# Mutating a nanobody against 8-oxo-dGTP diphosphatase

A helical glutamate is the landmark of this site on 8-oxo-dGTP diphosphatase from Magnetococcaceae. It sits among prolines and a tryptophan, and our 117-residue nanobody meets it with both side chains and backbone. All structures and outcomes here, whether gains, losses or ties, are computational estimates rather than measurements.

Target sequence: MSAGGAGKPLLLVSAALIEDAAGRVLLTQRKPRAHLPLCWEFPGGKVEAGETPEAALMREMREEVGIEIADLKPWRFVSHDYATFHLLMPLFSCRIASGEPQALDVHAVAWFERDQLRALDWPPADEPLLEALLAQ

Starting nanobody: DVQLVESGGGVVQPGGSLRLSCVASGYTFSLLQMGWYRQAPGKEREKVAHIYILGSTYYADSAKGRFTISRDESKNTVYLQMNSLRPEDTAAYYCRAMSDLDAEIYWGQGTLVTVSS

The two are predicted to dock like this:
Amino acid sequence: MSAGGAGKPLLLVSAALIEDAAGRVLLTQRKPRAHLPLCWEFPGGKVEAGETPEAALMREMREEVGIEIADLKPWRFVSHDYATFHLLMPLFSCRIASGEPQALDVHAVAWFERDQLRALDWPPADEPLLEALLAQ
Amino acid sequence: DVQLVESGGGVVQPGGSLRLSCVASGYTFSLLQMGWYRQAPGKEREKVAHIYILGSTYYADSAKGRFTISRDESKNTVYLQMNSLRPEDTAAYYCRAMSDLDAEIYWGQGTLVTVSS
């Protein structure tokens, strides 16, 4: 069977690459009871029916992190096959237009120096993104 | 179901060396993230070293320059070479894996390292 076989749902998630003036990267930590518990990831969430990936990302940043974002530009995407669903995740580089990050619907949110990123637990699907980020 | 079996622990004098091994089975080895953690009595378990599926590595500050993580695909084994050992390195050392397909975390049983004069 090819990847994404019949009957396996497609999960569309929109995510953000947010950097501060010092080059630190904003990440969120998944909740203990979620899939991939306590892994760190780029902030984002599911795209709902009727939303564009950009609109979903803006909504998720307000709901989960308490920030407004702007200047969304496509960066990369992830296509990854999990046992019970296929993940498709567009990523946008963007900036914070207003607000201070808060953990409103995630376990934690924090800024990381680039040399701290490999210390974190990353989902396997995100390894190519981590390496691409560190190579630039 | 991934199974992890550690070996190579023991008692060693300060300044000595040990090589820990962890044999993984029950999953395609090249699709596992592998790492070594340790836990000293009365302390929380801490990450010591990690090797990603794509081959990059991480070391805790306490391990940098002294410890080396590596993997041998032909033996389904991850190693931790520990040099210049100190009494502070005394701990139970645990192998950890995370699978790419199911994203599950697996732990070995641990192997004890004691550094004492």

Numbering runs sequentially along each chain, without an antibody scheme. That glutamate is target Glu127, approached by the binder's CDR2 and by Gln33 in CDR1. CDR3 reaches target Pro124 and the regions around His35 and Tyr82. Each variant is built on, and compared with, the best design so far, called the parent sequence.

## T57I

Binder Thr57, in CDR2, only grazes target Arg118. The predicted call for T57I is that binding stays about flat, so the parent sequence stands. Isoleucine is just as marginal a contact, which probably explains the tie. Elsewhere, binder Leu101 gains packing on target Ala83, while binder Ser56 loses its packing on Arg118.

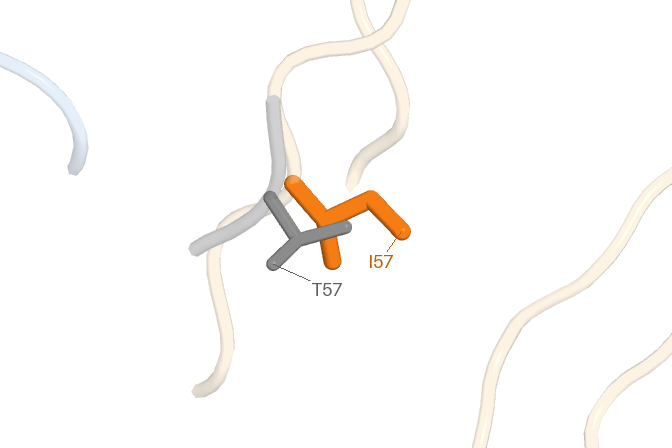
T57I, with the old side chain gray and the new one orange; target residues, blue in these close-ups, are too distant to be drawn here. Each close-up shows one of several predicted models, with close polar atoms joined by dashes; a bond that most other predictions lack is treated as absent in the text.

## T57Y/Y58R

This pair changes Thr57 and its neighbor Tyr58, which rests against target Arg118 and Ala119. The binder bearing T57Y/Y58R is predicted to stick far worse than the parent sequence, and no reliable pose emerges. An arginine facing Arg118 could be repelled, but the bulky new tyrosine may also contribute.

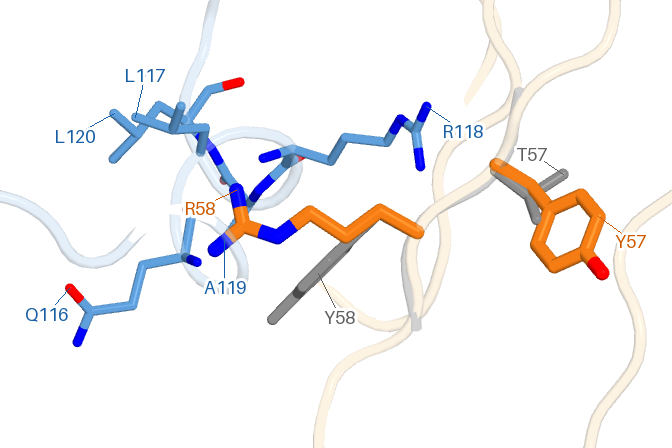
T57Y/Y58R laid onto the parent's pose, beside target residues Gln116 to Leu120.

## Y52K/S56L

In CDR2, Tyr52 lies against target Arg118, Trp122, Glu127 and Leu130 and hydrogen-bonds to the Arg118 and Leu120 backbones. Ser56 touches Arg118 and hydrogen-bonds to it and to target Glu131. The computed effect of Y52K/S56L is strongly unfavorable, with no dependable placement on the target. Losing either the ring or serine's hydroxyl could be responsible.

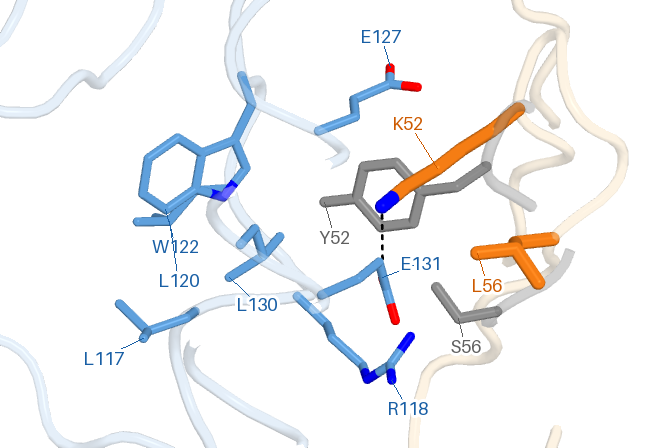
Y52K/S56L near target Arg118, Trp122, Glu127, Leu130 and Glu131.

## D102S

Asp102, in CDR3, lightly brushes target His35 and Ala83. The D102S variant shows reduced binding in the prediction. Serine makes only glancing contact with target His35 and Leu36, and binder Leu101 gains packing on Ala83. These contacts don't explain the drop.

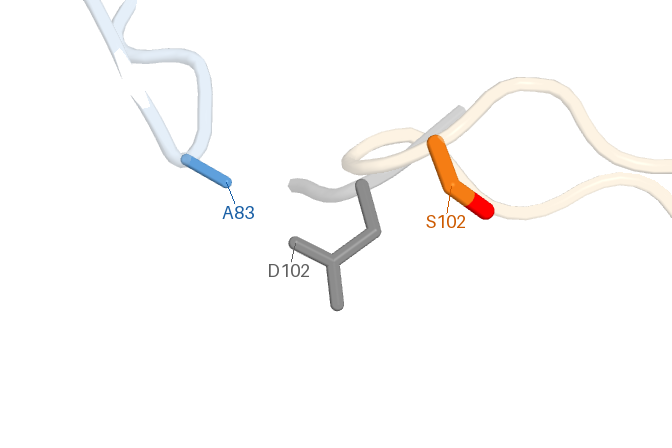
D102S beside target Ala83.

## Y58H

Now Tyr58, the ring against target Arg118 and Ala119, changes alone. For Y58H, we'd expect weaker binding than the parent sequence's. Histidine keeps both partners, but binder Leu101 loses its backbone hydrogen bond with target Ala83. The smaller, more polar ring may cover this surface less well.

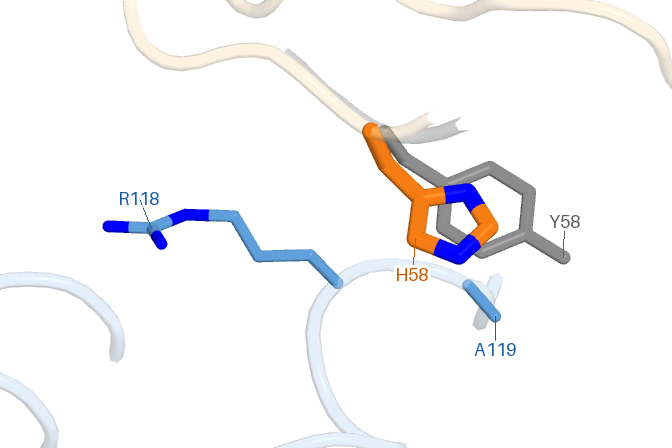
Y58H with target Arg118 and Ala119.

## Y52R/S99R

Arginines replace Tyr52, in its niche by target Trp122 and Leu130, and CDR3's Ser99, which skims target Pro124. The modelled call is that binding is sharply down. No trustworthy pose results. As with the lysine variant, a positive charge replaces the ring at 52, hinting that the niche dislikes this, though neither variant isolates that change.

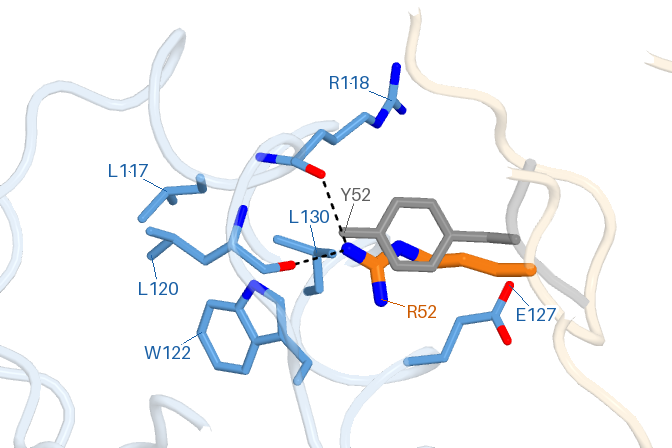
Y52R near target Arg118, Leu120, Trp122, Glu127 and Leu130.

## A103G

CDR3's Ala103 nestles against target His35, Leu36 and Tyr82. The binder bearing A103G is predicted to stick better, and it becomes the parent sequence. Glycine only brushes target His35, Leu36 and Pro37. Binder Leu101 gains packing on target Ala83, but that also happened with T57I and D102S, without benefit. Perhaps removing the methyl relieves crowding or lets the loop settle differently.

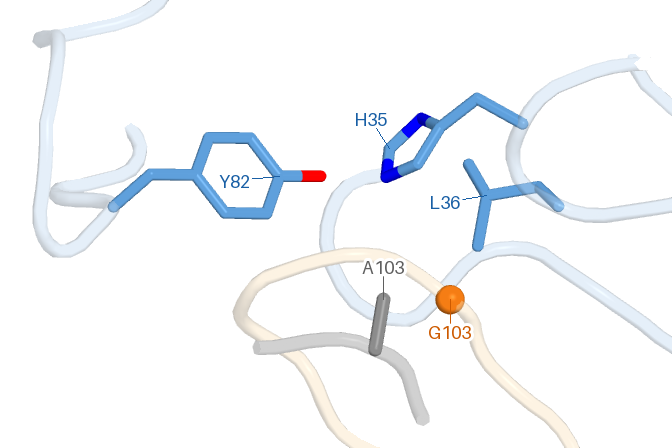
A103G with target His35, Leu36 and Tyr82.

## L54A

Leu54, in CDR2, covers target Glu127 and Pro128 while its backbone hydrogen-bonds to Glu127. The predicted effect of L54A is strongly unfavorable. Alanine keeps the backbone bond but loses the packing, and binder Gln33 loses its bond to the target Trp122 backbone. A methyl is probably too short to cover the proline.

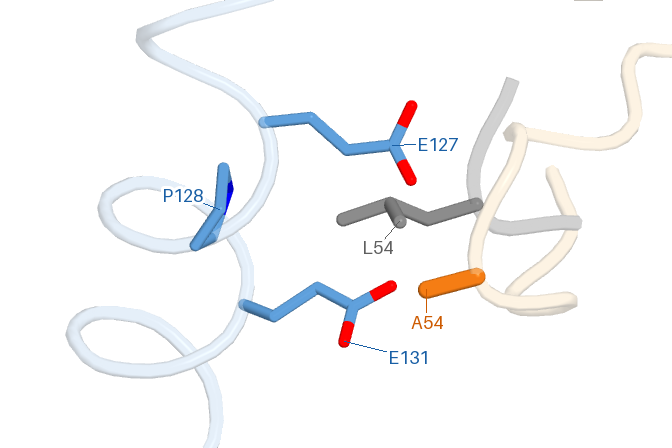
L54A with target Glu127, Pro128 and Glu131.

## D100A

In the current parent sequence, CDR3's Asp100 leans on target Pro124. The D100A variant shows greatly reduced binding in the model. Alanine still touches Pro124 and makes a backbone hydrogen bond to target His80, although Gln33 again loses its bond to target Trp122. The local contacts don't account for so large a loss; aspartate may help shape this loop.

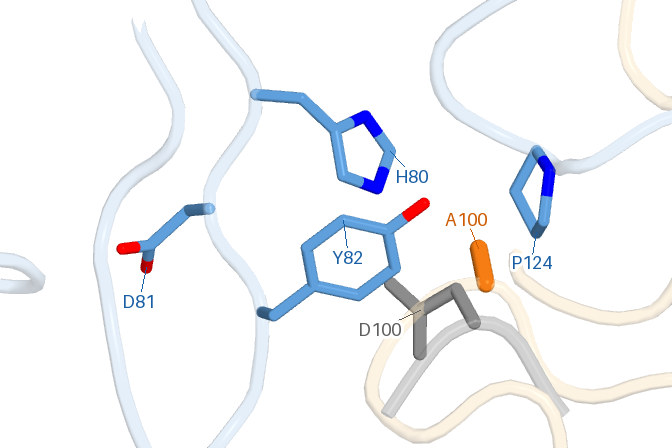
D100A with target His80, Asp81, Tyr82 and Pro124.

## D100S

The same Asp100, against target Pro124, now becomes serine. We'd expect weaker binding than the parent sequence's. Serine's backbone bonds to target His80, but the Pro124 packing disappears. Binder Gln33 and Tyr52 both lose contact with target Trp122, and Tyr52 loses its bond to Leu120. The penalty is milder than alanine's, possibly because a polar side chain partly substitutes for aspartate.

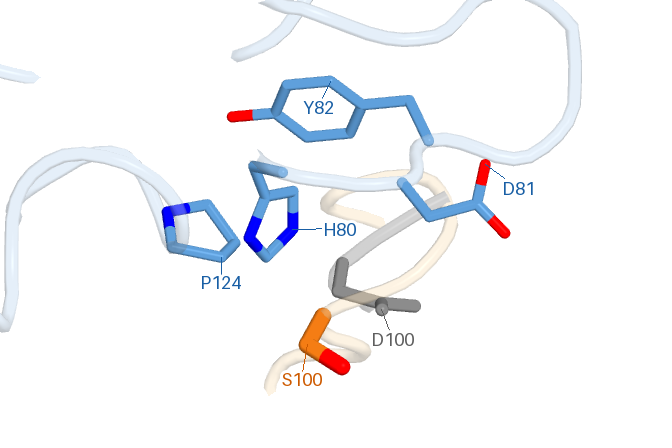
D100S with target His80, Asp81, Tyr82 and Pro124.

## R96N

Arg96, at the base of CDR3, forms a salt bridge with target Asp121, as does framework Lys47. The predicted call for R96N is that binding goes down. Asparagine finds no lasting target contact, presumably because it is too short and lacks the complementary charge.

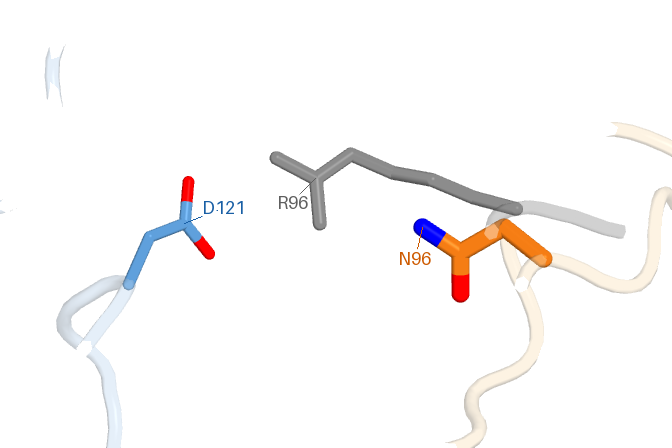
R96N with target Asp121.

## L54N

Asparagine replaces Leu54, the cover over target Glu127 and Pro128. The binder bearing L54N is expected to stick far worse than the parent sequence, and its placement becomes uncertain. Asparagine roughly resembles leucine in shape, so the result suggests that nonpolar character matters as well as size.

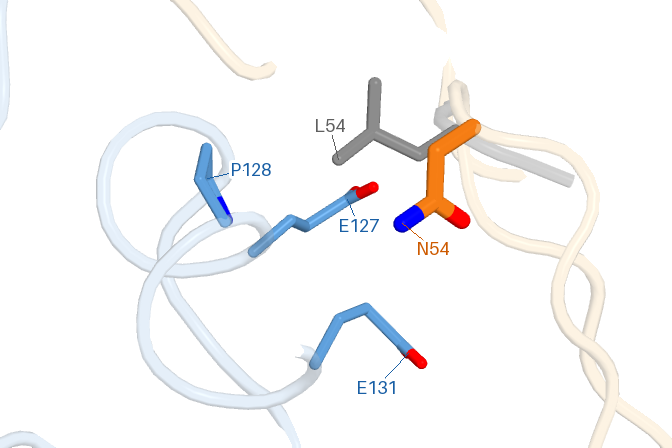
L54N laid onto the parent's pose, with target Glu127, Pro128 and Glu131.

## D100A/L101Y

This variant changes Asp100, against target Pro124, together with Leu101, against target Ala83. The computed effect of D100A/L101Y is favorable, and both mutations join A103G in the parent sequence.

Ala100 touches Pro124 and bonds through its backbone to target His80. Tyr101 packs against target Tyr82 and Ala83, with a backbone-to-backbone hydrogen bond to Ala83. Binder Met98 and Ile105 also gain contact with target Leu36 and Pro37, respectively. Since D100A alone fared much worse, tyrosine evidently rescues it, perhaps by seating the loop with its broad ring. L101Y alone is untested, so we can't tell whether alanine helps.

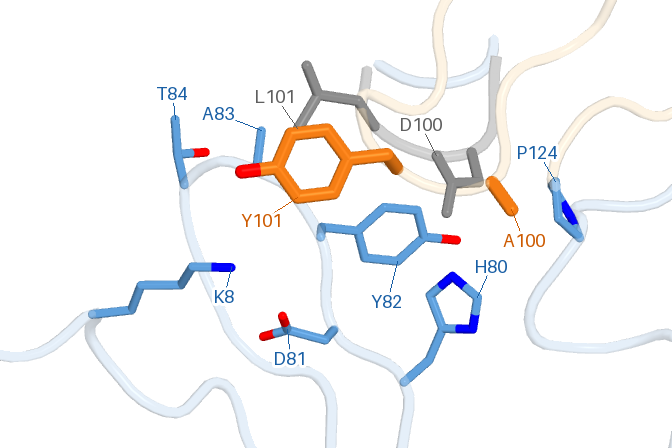
D100A/L101Y with target Lys8, His80 to Thr84, and Pro124.

## I53Y/L54E

CDR2's Ile53 and Leu54 both touch target Glu127 and hydrogen-bond to it through their backbones, with Leu54 also covering Pro128. The I53Y/L54E variant shows greatly reduced predicted binding and yields no credible pose. Placing glutamate near target Glu127 and Glu131 invites repulsion, though tyrosine's bulk could also be at fault.

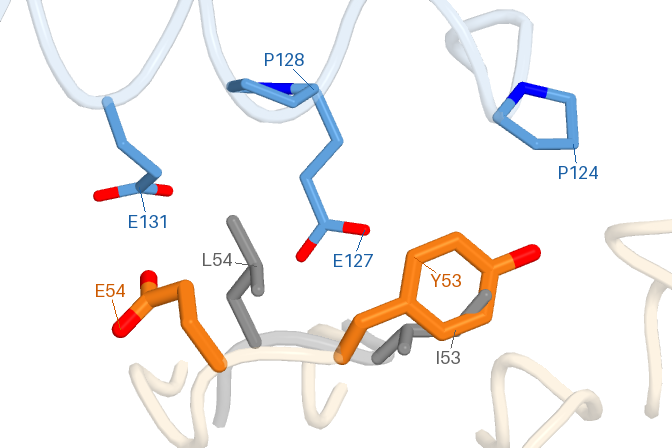
I53Y/L54E with target Pro124, Glu127, Pro128 and Glu131.

## L54H

Here histidine takes Leu54's place against target Glu127 and Pro128. We'd expect much weaker binding than the parent sequence's. Histidine packs on both residues and hydrogen-bonds to Glu127, and binder Tyr101 gains a bond to target Lys8. However, binder Ser56 loses its hydrogen bond and packing with target Arg118. A rigid, polar ring may fit poorly where leucine sits, disturbing the rest of CDR2.

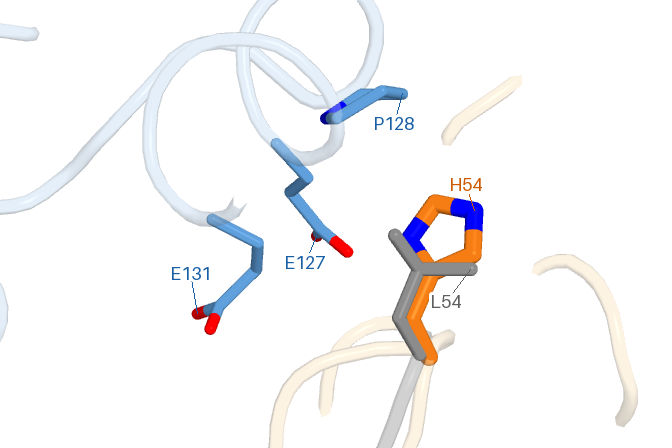
L54H with target Glu127, Pro128 and Glu131.

## I53H/D102N

Ile53 holds target Glu127 through packing and a backbone bond, and Asp102's backbone now bonds to target His35. The modelled call for I53H/D102N is that binding falls steeply.

Both new residues lose those bonds and barely reach the target. Binder Gln33 and Tyr52 lose contact with target Trp122, and Gln33 stops packing on Glu127. New contacts, from binder Lys47 to target Leu120 and from Tyr101 to target Lys8 and Asp81, apparently don't compensate. Either mutation could be to blame.

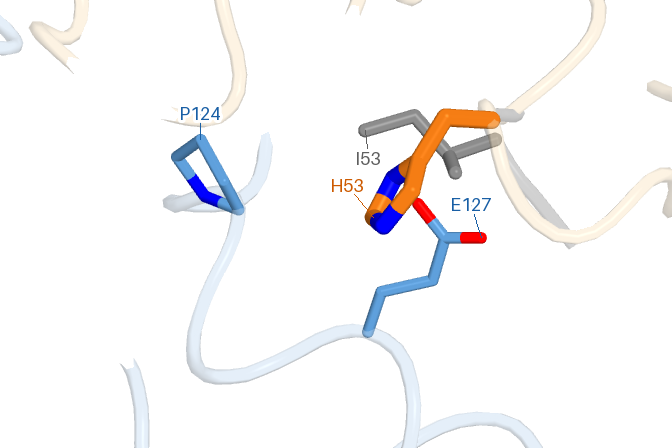
I53H with target Pro124 and Glu127.

## I53M/Y101S

This pair replaces Ile53, beside target Glu127, and Tyr101, against target Tyr82 and Ala83. The binder bearing I53M/Y101S is predicted to stick far worse than the parent sequence.

Methionine keeps the Glu127 contacts and adds target Pro124, whereas serine keeps only the backbone bond with Ala83. Binder Gln33 loses its Trp122 bond and Glu127 packing, and Tyr52 loses its bond to target Leu120. The missing ring at 101 is a plausible cause, but methionine's role can't be separated.

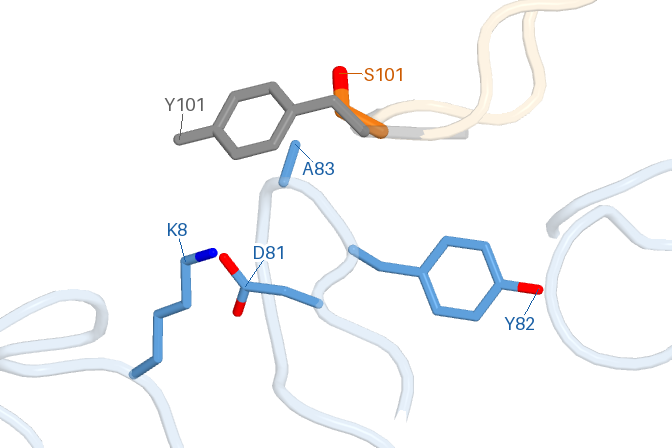
Y101S with target Lys8, Asp81, Tyr82 and Ala83.

## Y52F

Tyr52 packs among target Arg118, Trp122, Glu127 and Leu130, and hydrogen-bonds to the Arg118 and Leu120 backbones. The predicted effect of Y52F is favorable, so it is carried forward.

Phenylalanine keeps all that packing and gives up the hydrogen bonds, while binder Met98 loses contact with target Leu36. Burying a hydroxyl means stripping away its water, and these bonds may not have repaid that cost. The ring appears to be what matters.

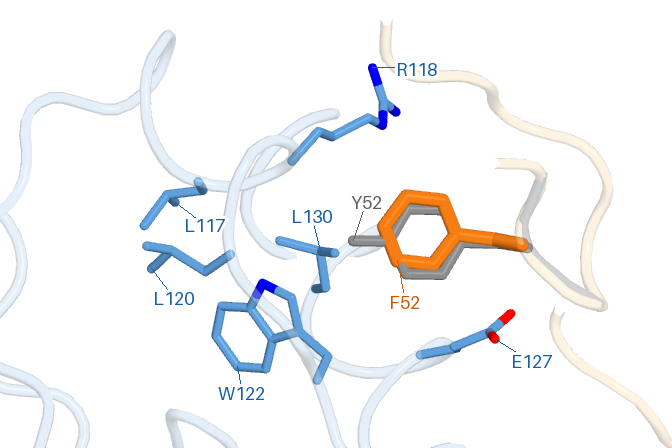
Y52F with target Arg118, Leu120, Trp122, Glu127 and Leu130.

## The resulting design

The best design overall is Y52F/D100A/L101Y/A103G. It has a confidently modelled interface and is predicted to bind far better than the starting nanobody.

Final sequence: DVQLVESGGGVVQPGGSLRLSCVASGYTFSLLQMGWYRQAPGKEREKVAHIFILGSTYYADSAKGRFTISRDESKNTVYLQMNSLRPEDTAAYYCRAMSAYDGEIYWGQGTLVTVSS

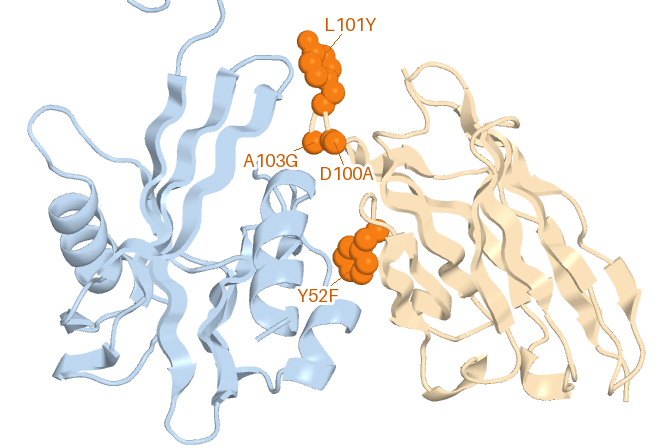
The final complex, with the target pale blue, the binder pale orange and the side chains that differ from the start as orange spheres.

## What this target wants from a binder

In CDR2, the predictions favor a nonpolar aromatic at binder position 52, against target Trp122 and Leu130, and leucine at 54, over Pro128. They favor tyrosine over histidine at 58. Ile53 and Ser56 are reasonable to retain, although they were only changed in pairs. Around target Glu127, the favored arrangement combines hydrogen bonds from the backbone at 53 and 54 and from Gln33 with nonpolar packing.

Target Asp121 is matched by positive charge from binder Arg96 and the untested Lys47. In CDR3, the predictions favor tyrosine at 101 against target Tyr82 and Ala83, aspartate over serine at 102, and glycine at 103. Alanine at 100 is favored only together with Tyr101.

They disfavor small or polar replacements at 54, removing Arg96, and changing Asp100 alone to alanine or serine. More tentatively, they argue against positive charges at 52 or 58 and bulky rings at 53. Hydrogen bonds alone are a poor guide here, since predicted binding can fall when one is added and rise when some are removed.